The target was the ferrous iron transporter FeoA-like domain-containing protein from Mycobacterium.

Target sequence: MADLAPGTGAQIVAFAPAISADVANRLRHLGFRPGIQVTKLRTAPLGDPSVYRLLGYDTCLRKNEAAQIEIADQHDRVLP

Starting nanobody, numbered sequentially along the chain: EVQLVESGGGLVQAGGSLRLSCVASGISISNNAMAWYRQPPGNERDWVATITDTTALYADSVKGRFTVSRDNAKNTLYLQMNSLEPEDTATYYCWDFEAVIWGQGTLVTVSS

In silico complex, binder last:
């Protein structure tokens, strides 16, 4: 998920195999679950964190957190 | 107490089929998101398929060949693998999103 271009979206399919339980639980509680549509809105000027929209709200993730989320990005564009 | 146990792996020729099972104990899988991953020899563990209460999702490399399903009465997740190719050779792992737990893995070897 960290490699999404700003303004694009994808569907969450899994978490990275090496994810820690604490990070997995936090992401799940924020609503990052398989089947959920997510949009990357923007990245901070220094390149991290980025703002993501899901379930009608926005939240910030750092690159190392967002990298733990696997997405099905087939170059299919999901319009916000 | 929570365990996932994969089985059904083995040696199969290219073009063949296998069905993997993942039996859960200590937790019900009925409404959980569950996934299959695989780790090819000497490579990182990769996502294969996910099943939710509403949908199934597949990696591009397996779409049309693999089918994920579950039997709630047996508390078991399945992976039906058809048209197997040598690149499908890997240890296959099952994953539960709620429990954040892995199984031990089952080895699938596809010979050319």
């Amino acid at each position: 998920m960290a490699d999404l271009a700003p303004g694009t979206g994808a569907q969450i399919v899994a978490f990275a195999p090496a994810i820690s339980a604490d990070v997995a639980n936090r992401l799940r509680h924020l609503g990052f679950r398989p089947g959920i549509q997510v949009t990357k809105l923007r990245t901070a000027p220094l390149g991290d964190p980025s703002v993501y929209r899901l379930l009608g709200y926005d939240t910030c993730l750092r690159k190392n957190e967002a990298a733990q989320i696997e997405i099905a990005d087939q170059h299919d564009r999901v319009l916000p | 107490e929570v365990q996932l146990v994969e089985s059904g792996g083995g040696l199969v020729q290219a073009g063949g089929s296998l069905r993997l099972s993942c039996v859960a104990s200590g937790i019900s899988i009925s409404n959980n998101a569950m996934a299959w991953y695989r780790q090819p020899p000497g490579n990182e563990r990769d996502w294969v398929a996910t099943i939710t209460d509403t949908t199934a999702l597949y990696a591009d490399s397996v779409k049309g060949r693999f089918t994920v399903s579950r039997d709630n009465a047996k508390n078991t997740l399945y992976l039906q693998m058809n048209s197997l190719e040598p690149e499908d050779t890997a240890t296959y792992y099952c994953w539960d999103f709620e429990a954040v737990i892995w199984g031990q893995g089952t080895l699938v070897t596809v010979s050319s």

All structures were computed rather than measured, so every effect on binding is a prediction.

## Step 1: binder positions 97 and 98

With leucine in place of Phe97 and histidine in place of Glu98, predicted binding weakened sharply against the starting design, the first incumbent. In CDR3, Phe97 had rested against target Ala14, Phe15 and Pro34 and hydrogen-bonded through its backbone to target Arg28, which also formed a salt bridge with Glu98. The variant could not be placed reliably, and the two effects could not be separated.

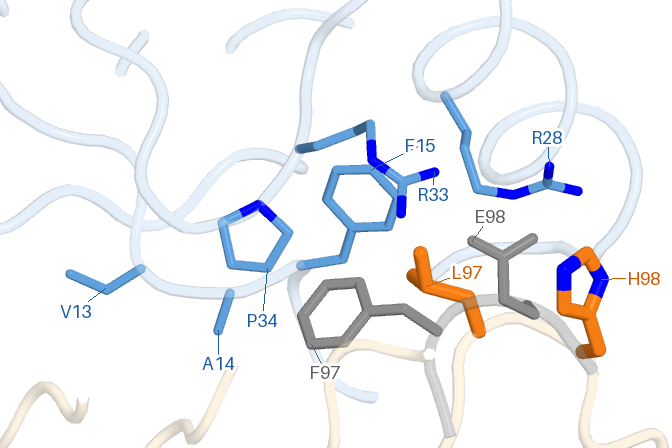
Leucine in place of Phe97 and histidine in place of Glu98, overlaid on the earlier pose, with old side chains gray, new ones orange and target residues, including Phe15, Arg28 and Pro34, blue. The close-ups each come from a single predicted structure, whose polar contacts are dashed; the text follows the consensus of the predictions, so the two can differ.

## Step 2: binder positions 57 and 97

Checked in silico, isoleucine in place of Leu57 with leucine in place of Phe97 looked like a major downgrade. Leu57 in CDR2 had touched target Val13, but no dependable complex emerged for the variant. Leucine at 97 was common to this step and the last, suggesting that a smaller aliphatic group could not stand in for the ring.

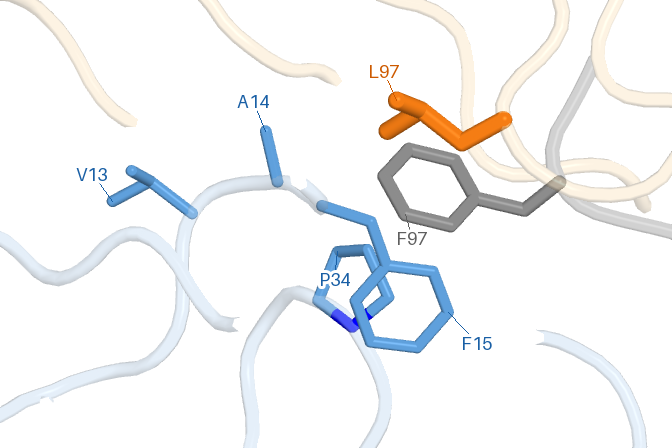
Leucine in place of Phe97, beside target Val13, Ala14, Phe15 and Pro34.

## Step 3: binder positions 95 and 97

The variant with tyrosine in place of Trp95 and alanine in place of Phe97 fell far below the incumbent in predicted binding. Trp95 had only grazed target Ile19, so cutting the well-packed Phe97 down to a methyl group seemed the likelier cause. The variant's placement was too uncertain to confirm this.

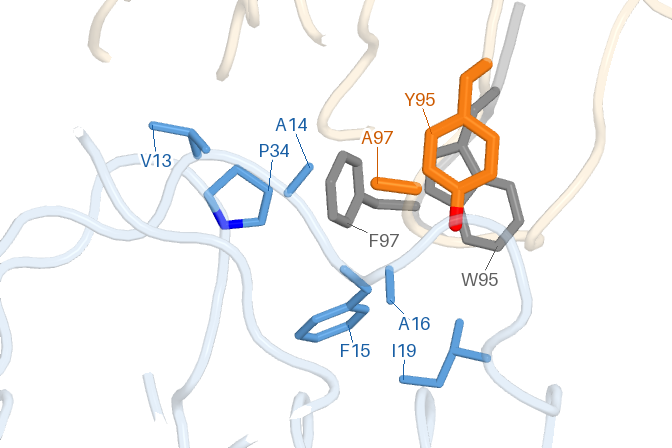
Tyrosine in place of Trp95 and alanine in place of Phe97, near target Phe15, Ile19 and Pro34.

## Step 4: binder positions 50 and 98

With phenylalanine in place of Thr50 and glutamine in place of Glu98, modeled binding weakened greatly. Thr50 in CDR2 had hydrogen-bonded to the backbone of target Val13 and lain against target Pro34. Phenylalanine lacks the hydroxyl and may have crowded that spot, while glutamine removed the charge that paired with target Arg28. No trustworthy pose resulted.

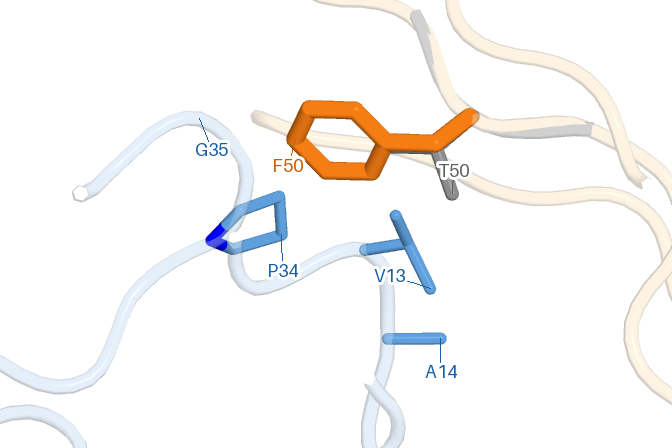
Phenylalanine in place of Thr50, overlaid on the earlier pose near target Val13 and Pro34.

## Step 5: binder positions 50 and 100

In silico, tyrosine in place of Thr50 with glycine in place of Val100 looked like a severe downgrade. Val100 in CDR3 had leaned on Ala21 and Ala24 in a target helix, and glycine left no side chain to do so. Tyrosine offered a hydroxyl at 50, but probably on too large a frame. The model found no convincing arrangement.

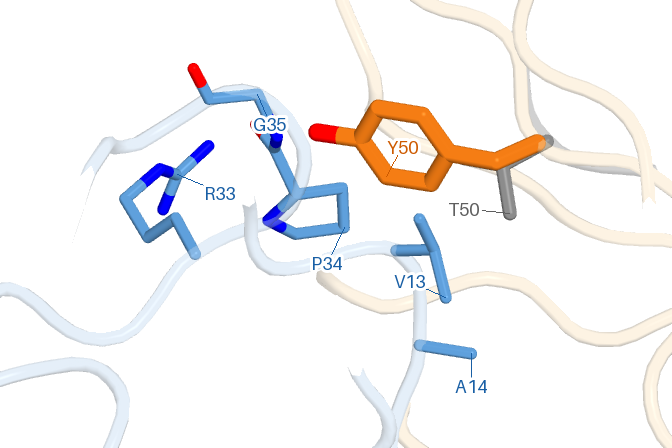
Tyrosine in place of Thr50, overlaid on the earlier pose near target Val13, Arg33 and Pro34.

## Step 6: binder positions 33 and 100

The variant with leucine in place of Ala33 and aspartate in place of Val100 was predicted to underperform the incumbent by a wide margin. Ala33 in CDR1 had sat against target Pro34. Extra bulk there, or a charge facing the target's helical alanines, could have been responsible, but the new contacts could not be established.

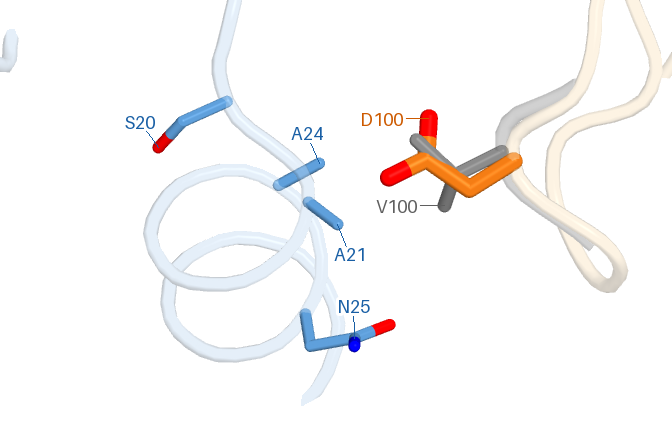
Aspartate in place of Val100, overlaid on the earlier pose near target Ala21 and Ala24.

## Step 7: binder positions 55 and 57

With tryptophan in place of Thr55 and phenylalanine in place of Leu57, predicted binding improved. Thr55 had made no lasting contact, whereas Trp55 lay along Arg77, Val78 and Leu79 in the target's C-terminal tail. Phe57 kept the contact with target Val13 and added target Gln11, Gly35 and Arg77.

Neighboring binder residues gained too: Thr50 packed against target Val13, Ile51 reached target Pro80, and Ala56 formed a backbone-to-backbone hydrogen bond with target Val78. Together, the broad aromatic faces appeared to give the tail a surface to settle on. Both substitutions were carried forward.

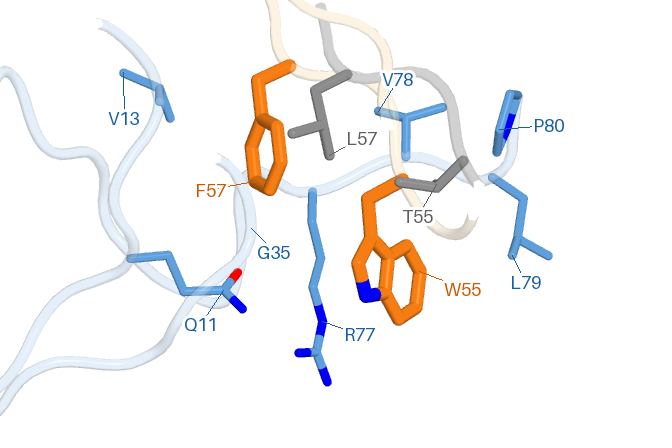
Tryptophan in place of Thr55 and phenylalanine in place of Leu57, with target Gln11, Val13, Gly35 and Arg77 through Pro80.

## Step 8: binder positions 33 and 98

Checked computationally, aspartate in place of Ala33 with asparagine in place of Glu98 looked like an upgrade. Asp33 stayed against target Pro34 and added a salt bridge to target Arg33. In the incumbent, Glu98 had paired with both target Arg28 and Arg33, whereas Asn98 only brushed Arg28. A carboxylate may have served this basic patch better from CDR1 than from CDR3, though neither change was tested alone. Both entered the incumbent.

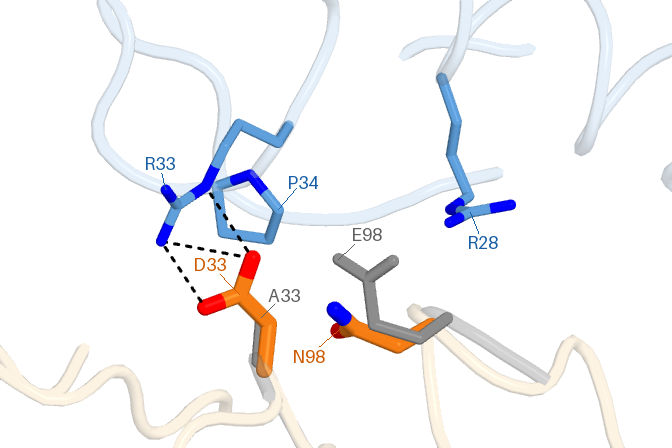
Aspartate in place of Ala33 and asparagine in place of Glu98, with target Arg28, Arg33 and Pro34.

## Step 9: binder positions 53 and 97

The variant with phenylalanine in place of Asp53 and arginine in place of Phe97 trailed the incumbent badly in computed binding. Asp53 in CDR2 had no stable target partner. Arginine at 97 would have put a positive charge on a nonpolar patch near target Arg28 and Arg33, a plausible reason why no reliable complex was obtained.

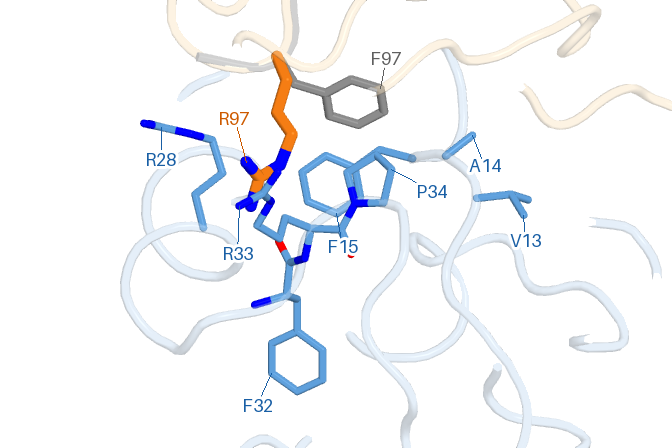
Arginine in place of Phe97, overlaid on the earlier pose near target Phe15, Arg28, Arg33 and Pro34.

## Step 10: binder positions 33 and 58

With valine in place of Asp33 and isoleucine in place of Tyr58, expected binding dropped steeply. Val33 still met target Pro34 but could not form the salt bridge, and Ile58 lost the tyrosine's hold on target Val78. Binder Lys63 stopped packing against target Asp76, and binder Phe97 traded target Ala14 for Arg28 and Arg33. Losses at both the basic patch and the tail probably contributed.

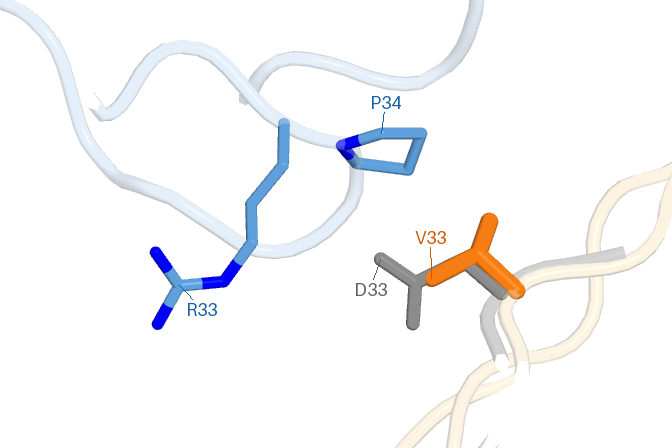
Valine in place of Asp33, beside target Arg33 and Pro34.

## Step 11: binder positions 53 and 57

In silico, alanine in place of Asp53 with leucine in place of Phe57 looked like a large downgrade. Neither residue at 53 engaged the target consistently, which pointed toward 57. Leucine touched target Val13, Pro34 and Arg77 but missed Gln11 and Gly35, which the wider ring had reached. Binder Ala56 also lost target Pro80, and new packing of binder Trp95 against target Ile19 did not compensate.

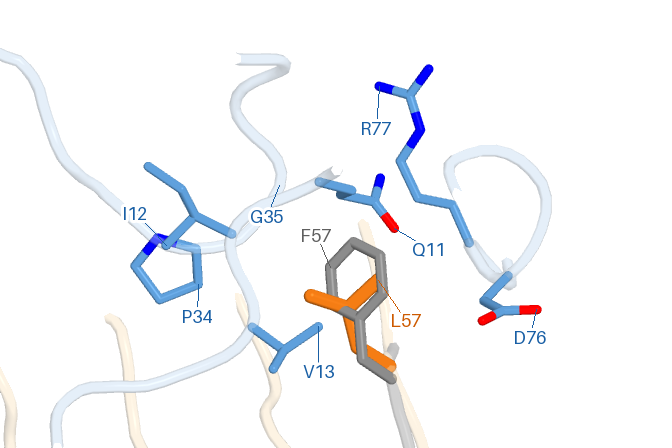
Leucine in place of Phe57, among target Gln11, Val13, Pro34, Gly35 and Arg77.

## Step 12: binder positions 58 and 97

The variant with lysine in place of Tyr58 and methionine in place of Phe97 greatly underperformed the incumbent in predicted binding. Met97 kept the ring's packing partners but lost the backbone hydrogen bond to target Arg28. Lys58 gave up target Val78 and scarcely reached target Asp76.

The tail's contacts also shifted: target Val78 now paired its backbone with binder Thr54, and target Asp76 with binder Ala56. Binder Trp55 exchanged target Val78 and Leu79 for His75, and binder Ile51 lost target Pro80. Tyr58 may have helped keep the tail in register.

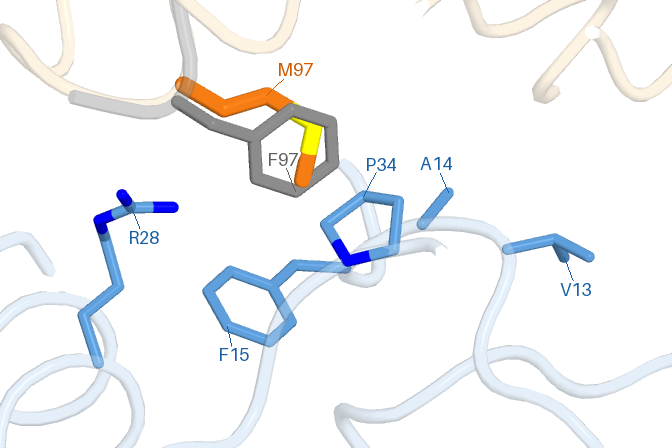
Methionine in place of Phe97, near target Ala14, Phe15, Arg28 and Pro34.

## Step 13: binder positions 56 and 98

With threonine in place of Ala56 and aspartate in place of Asn98, predicted binding held about steady. Thr56 lost the backbone pairing with target Val78 and the contact with target Pro80, while binder Ile51, Trp55 and Phe57 also shed tail contacts. Asp98 gained a salt bridge to target Arg33 and a backbone hydrogen bond to target Arg28. Gains and losses may have canceled, and the incumbent was retained.

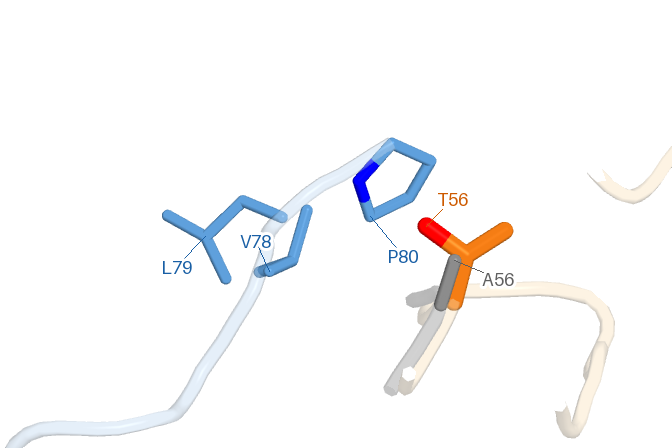
Threonine in place of Ala56, beside target Val78, Leu79 and Pro80.

## Step 14: binder positions 50 and 57

When modeled, tyrosine in place of Thr50 with serine in place of Phe57 looked like a steep downgrade. The nanobody adopted a different pose, with Tyr50 against target Val51 and Cys60, and Ser57 against that same cysteine. Both old side chains had engaged target Val13, so adding bulk at one position while stripping it from the other probably undermined the original fit.

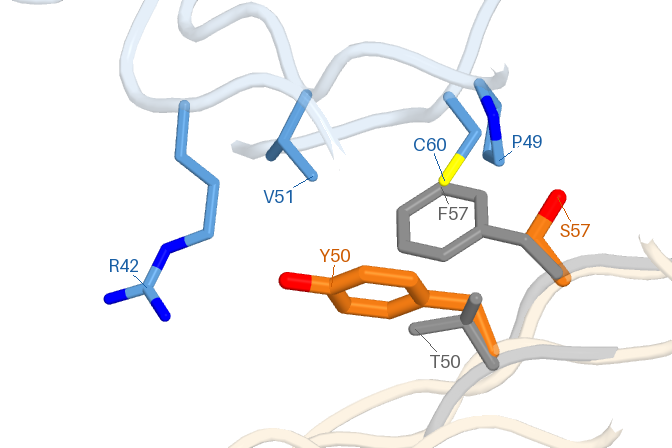
Tyrosine in place of Thr50 and serine in place of Phe57, with the old binder overlaid on the new pose near target Arg42, Pro49, Val51 and Cys60.

## Step 15: binder positions 33 and 55

The variant with serine in place of Asp33 and threonine in place of Trp55 was predicted to bind far less well than the incumbent. Ser33 retained target Pro34 but not the salt bridge. Thr55 had no persistent contact, and binder Ile51 and Ala56 lost their grip on the tail even with Phe57 present, suggesting that tryptophan supported those neighboring contacts.

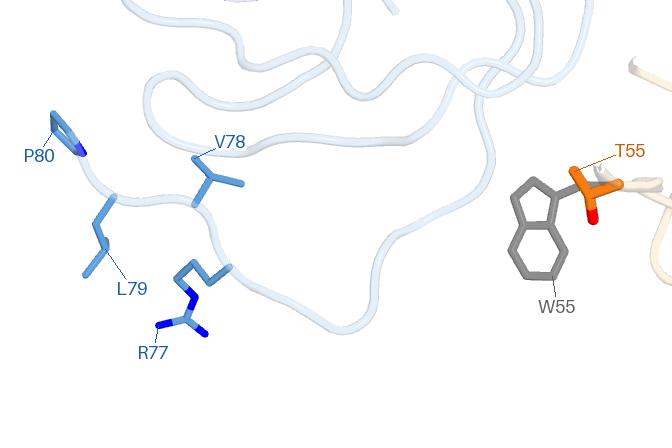
Threonine in place of Trp55, with target Arg77 through Pro80.

## Step 16: binder positions 33 and 58

With glutamine in place of Asp33 and methionine in place of Tyr58, computed binding weakened drastically. Neutral Gln33 touched target Pro34 without a salt bridge to target Arg33, and Met58 did not hold target Val78. These losses echoed step 10, suggesting that polarity alone at 33, or hydrophobicity alone at 58, was insufficient.

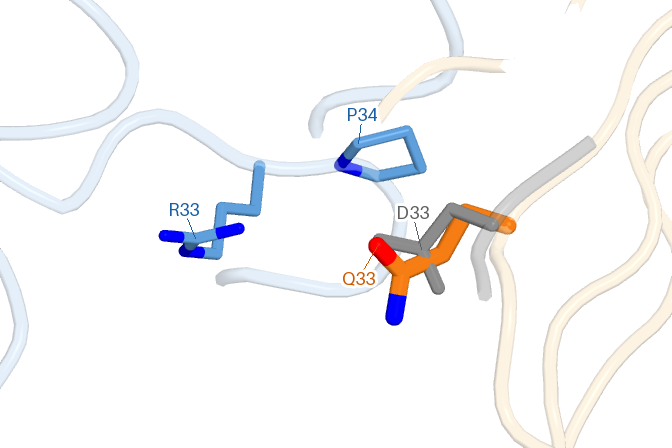
Glutamine in place of Asp33, beside target Arg33 and Pro34.

## Step 17: binder positions 56 and 97

Checked in silico, arginine in place of Ala56 with methionine in place of Phe97 looked like a downgrade. Met97 preserved both the packing partners and the backbone hydrogen bond this time. Arg56, like threonine earlier, lost the backbone pairing with target Val78 and the contact with target Pro80. Binder Trp55 gained target Gln11 and Gly35, but binder Ile51 and Phe57 parted from the tail, which may have needed a small residue at 56.

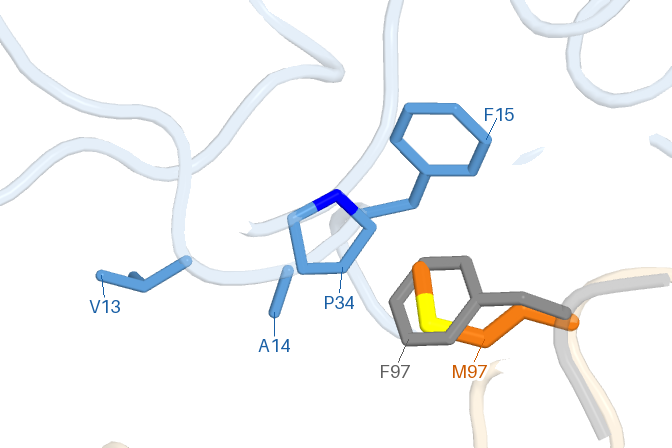
Methionine in place of Phe97, beside target Val13, Ala14, Phe15 and Pro34.

## Step 18: binder positions 97 and 98

The variant with tyrosine in place of Phe97 and serine in place of Asn98 underperformed the incumbent in predicted binding. Tyr97 kept the phenylalanine's contacts and added a hydrogen bond to the backbone of target Phe15, while Ser98, like asparagine, only skimmed target Arg28. The contacts did not explain the decline.

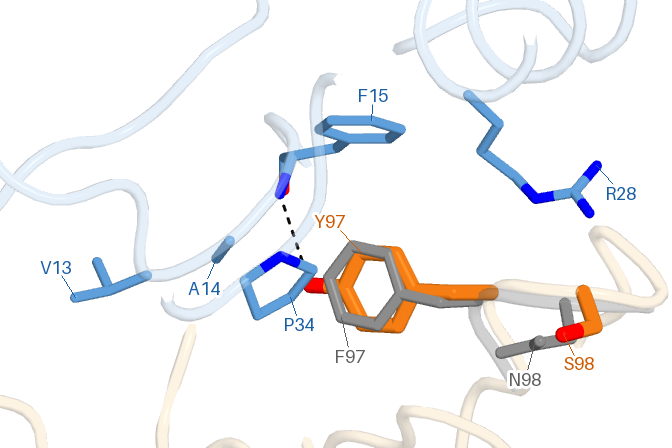
Tyrosine in place of Phe97 and serine in place of Asn98, near target Phe15, Arg28 and Pro34.

## What the predictions favored

The best design came from step 8 and carried Asp33, Trp55, Phe57 and Asn98. Its predicted binding was far better than the starting design's, and its interface was modeled with moderate confidence.

Final sequence: EVQLVESGGGLVQAGGSLRLSCVASGISISNNDMAWYRQPPGNERDWVATITDTWAFYADSVKGRFTVSRDNAKNTLYLQMNSLEPEDTATYYCWDFNAVIWGQGTLVTVSS

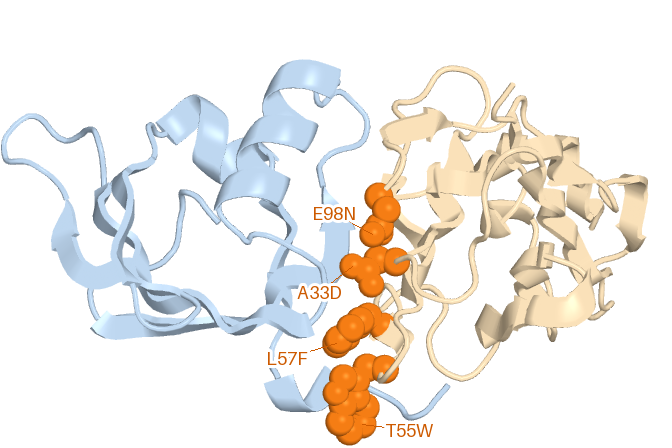
The whole final complex, with the target pale blue, the binder pale orange and side chains that differ from the start as orange spheres.

On the target surface formed by Val13, Ala14, Phe15 and Pro34, the predictions favored phenylalanine at binder position 97 and a small hydrogen-bonding threonine at 50. Binder Val100 supplied nonpolar contact with the target helix. In the binder's framework, which was never varied, Tyr37, Arg45 and Trp102 met target Pro17, and Trp47 covered target Val13 and Ala14.

For the target's tail, the predictions favored an aromatic CDR2, with Trp55, Phe57 and Tyr58 around a small Ala56 whose backbone paired with target Val78. They also favored aspartate at binder position 33, facing target Arg33. With that pair present, binder position 98 did not appear to need a charge.

Because substitutions always came in pairs, each single-position preference remained an inference. Taken together, the predictions argued against replacing binder Phe97, putting a ring at 50, enlarging 56, placing glycine or aspartate at 100, neutralizing Asp33, or removing the CDR2 aromatics.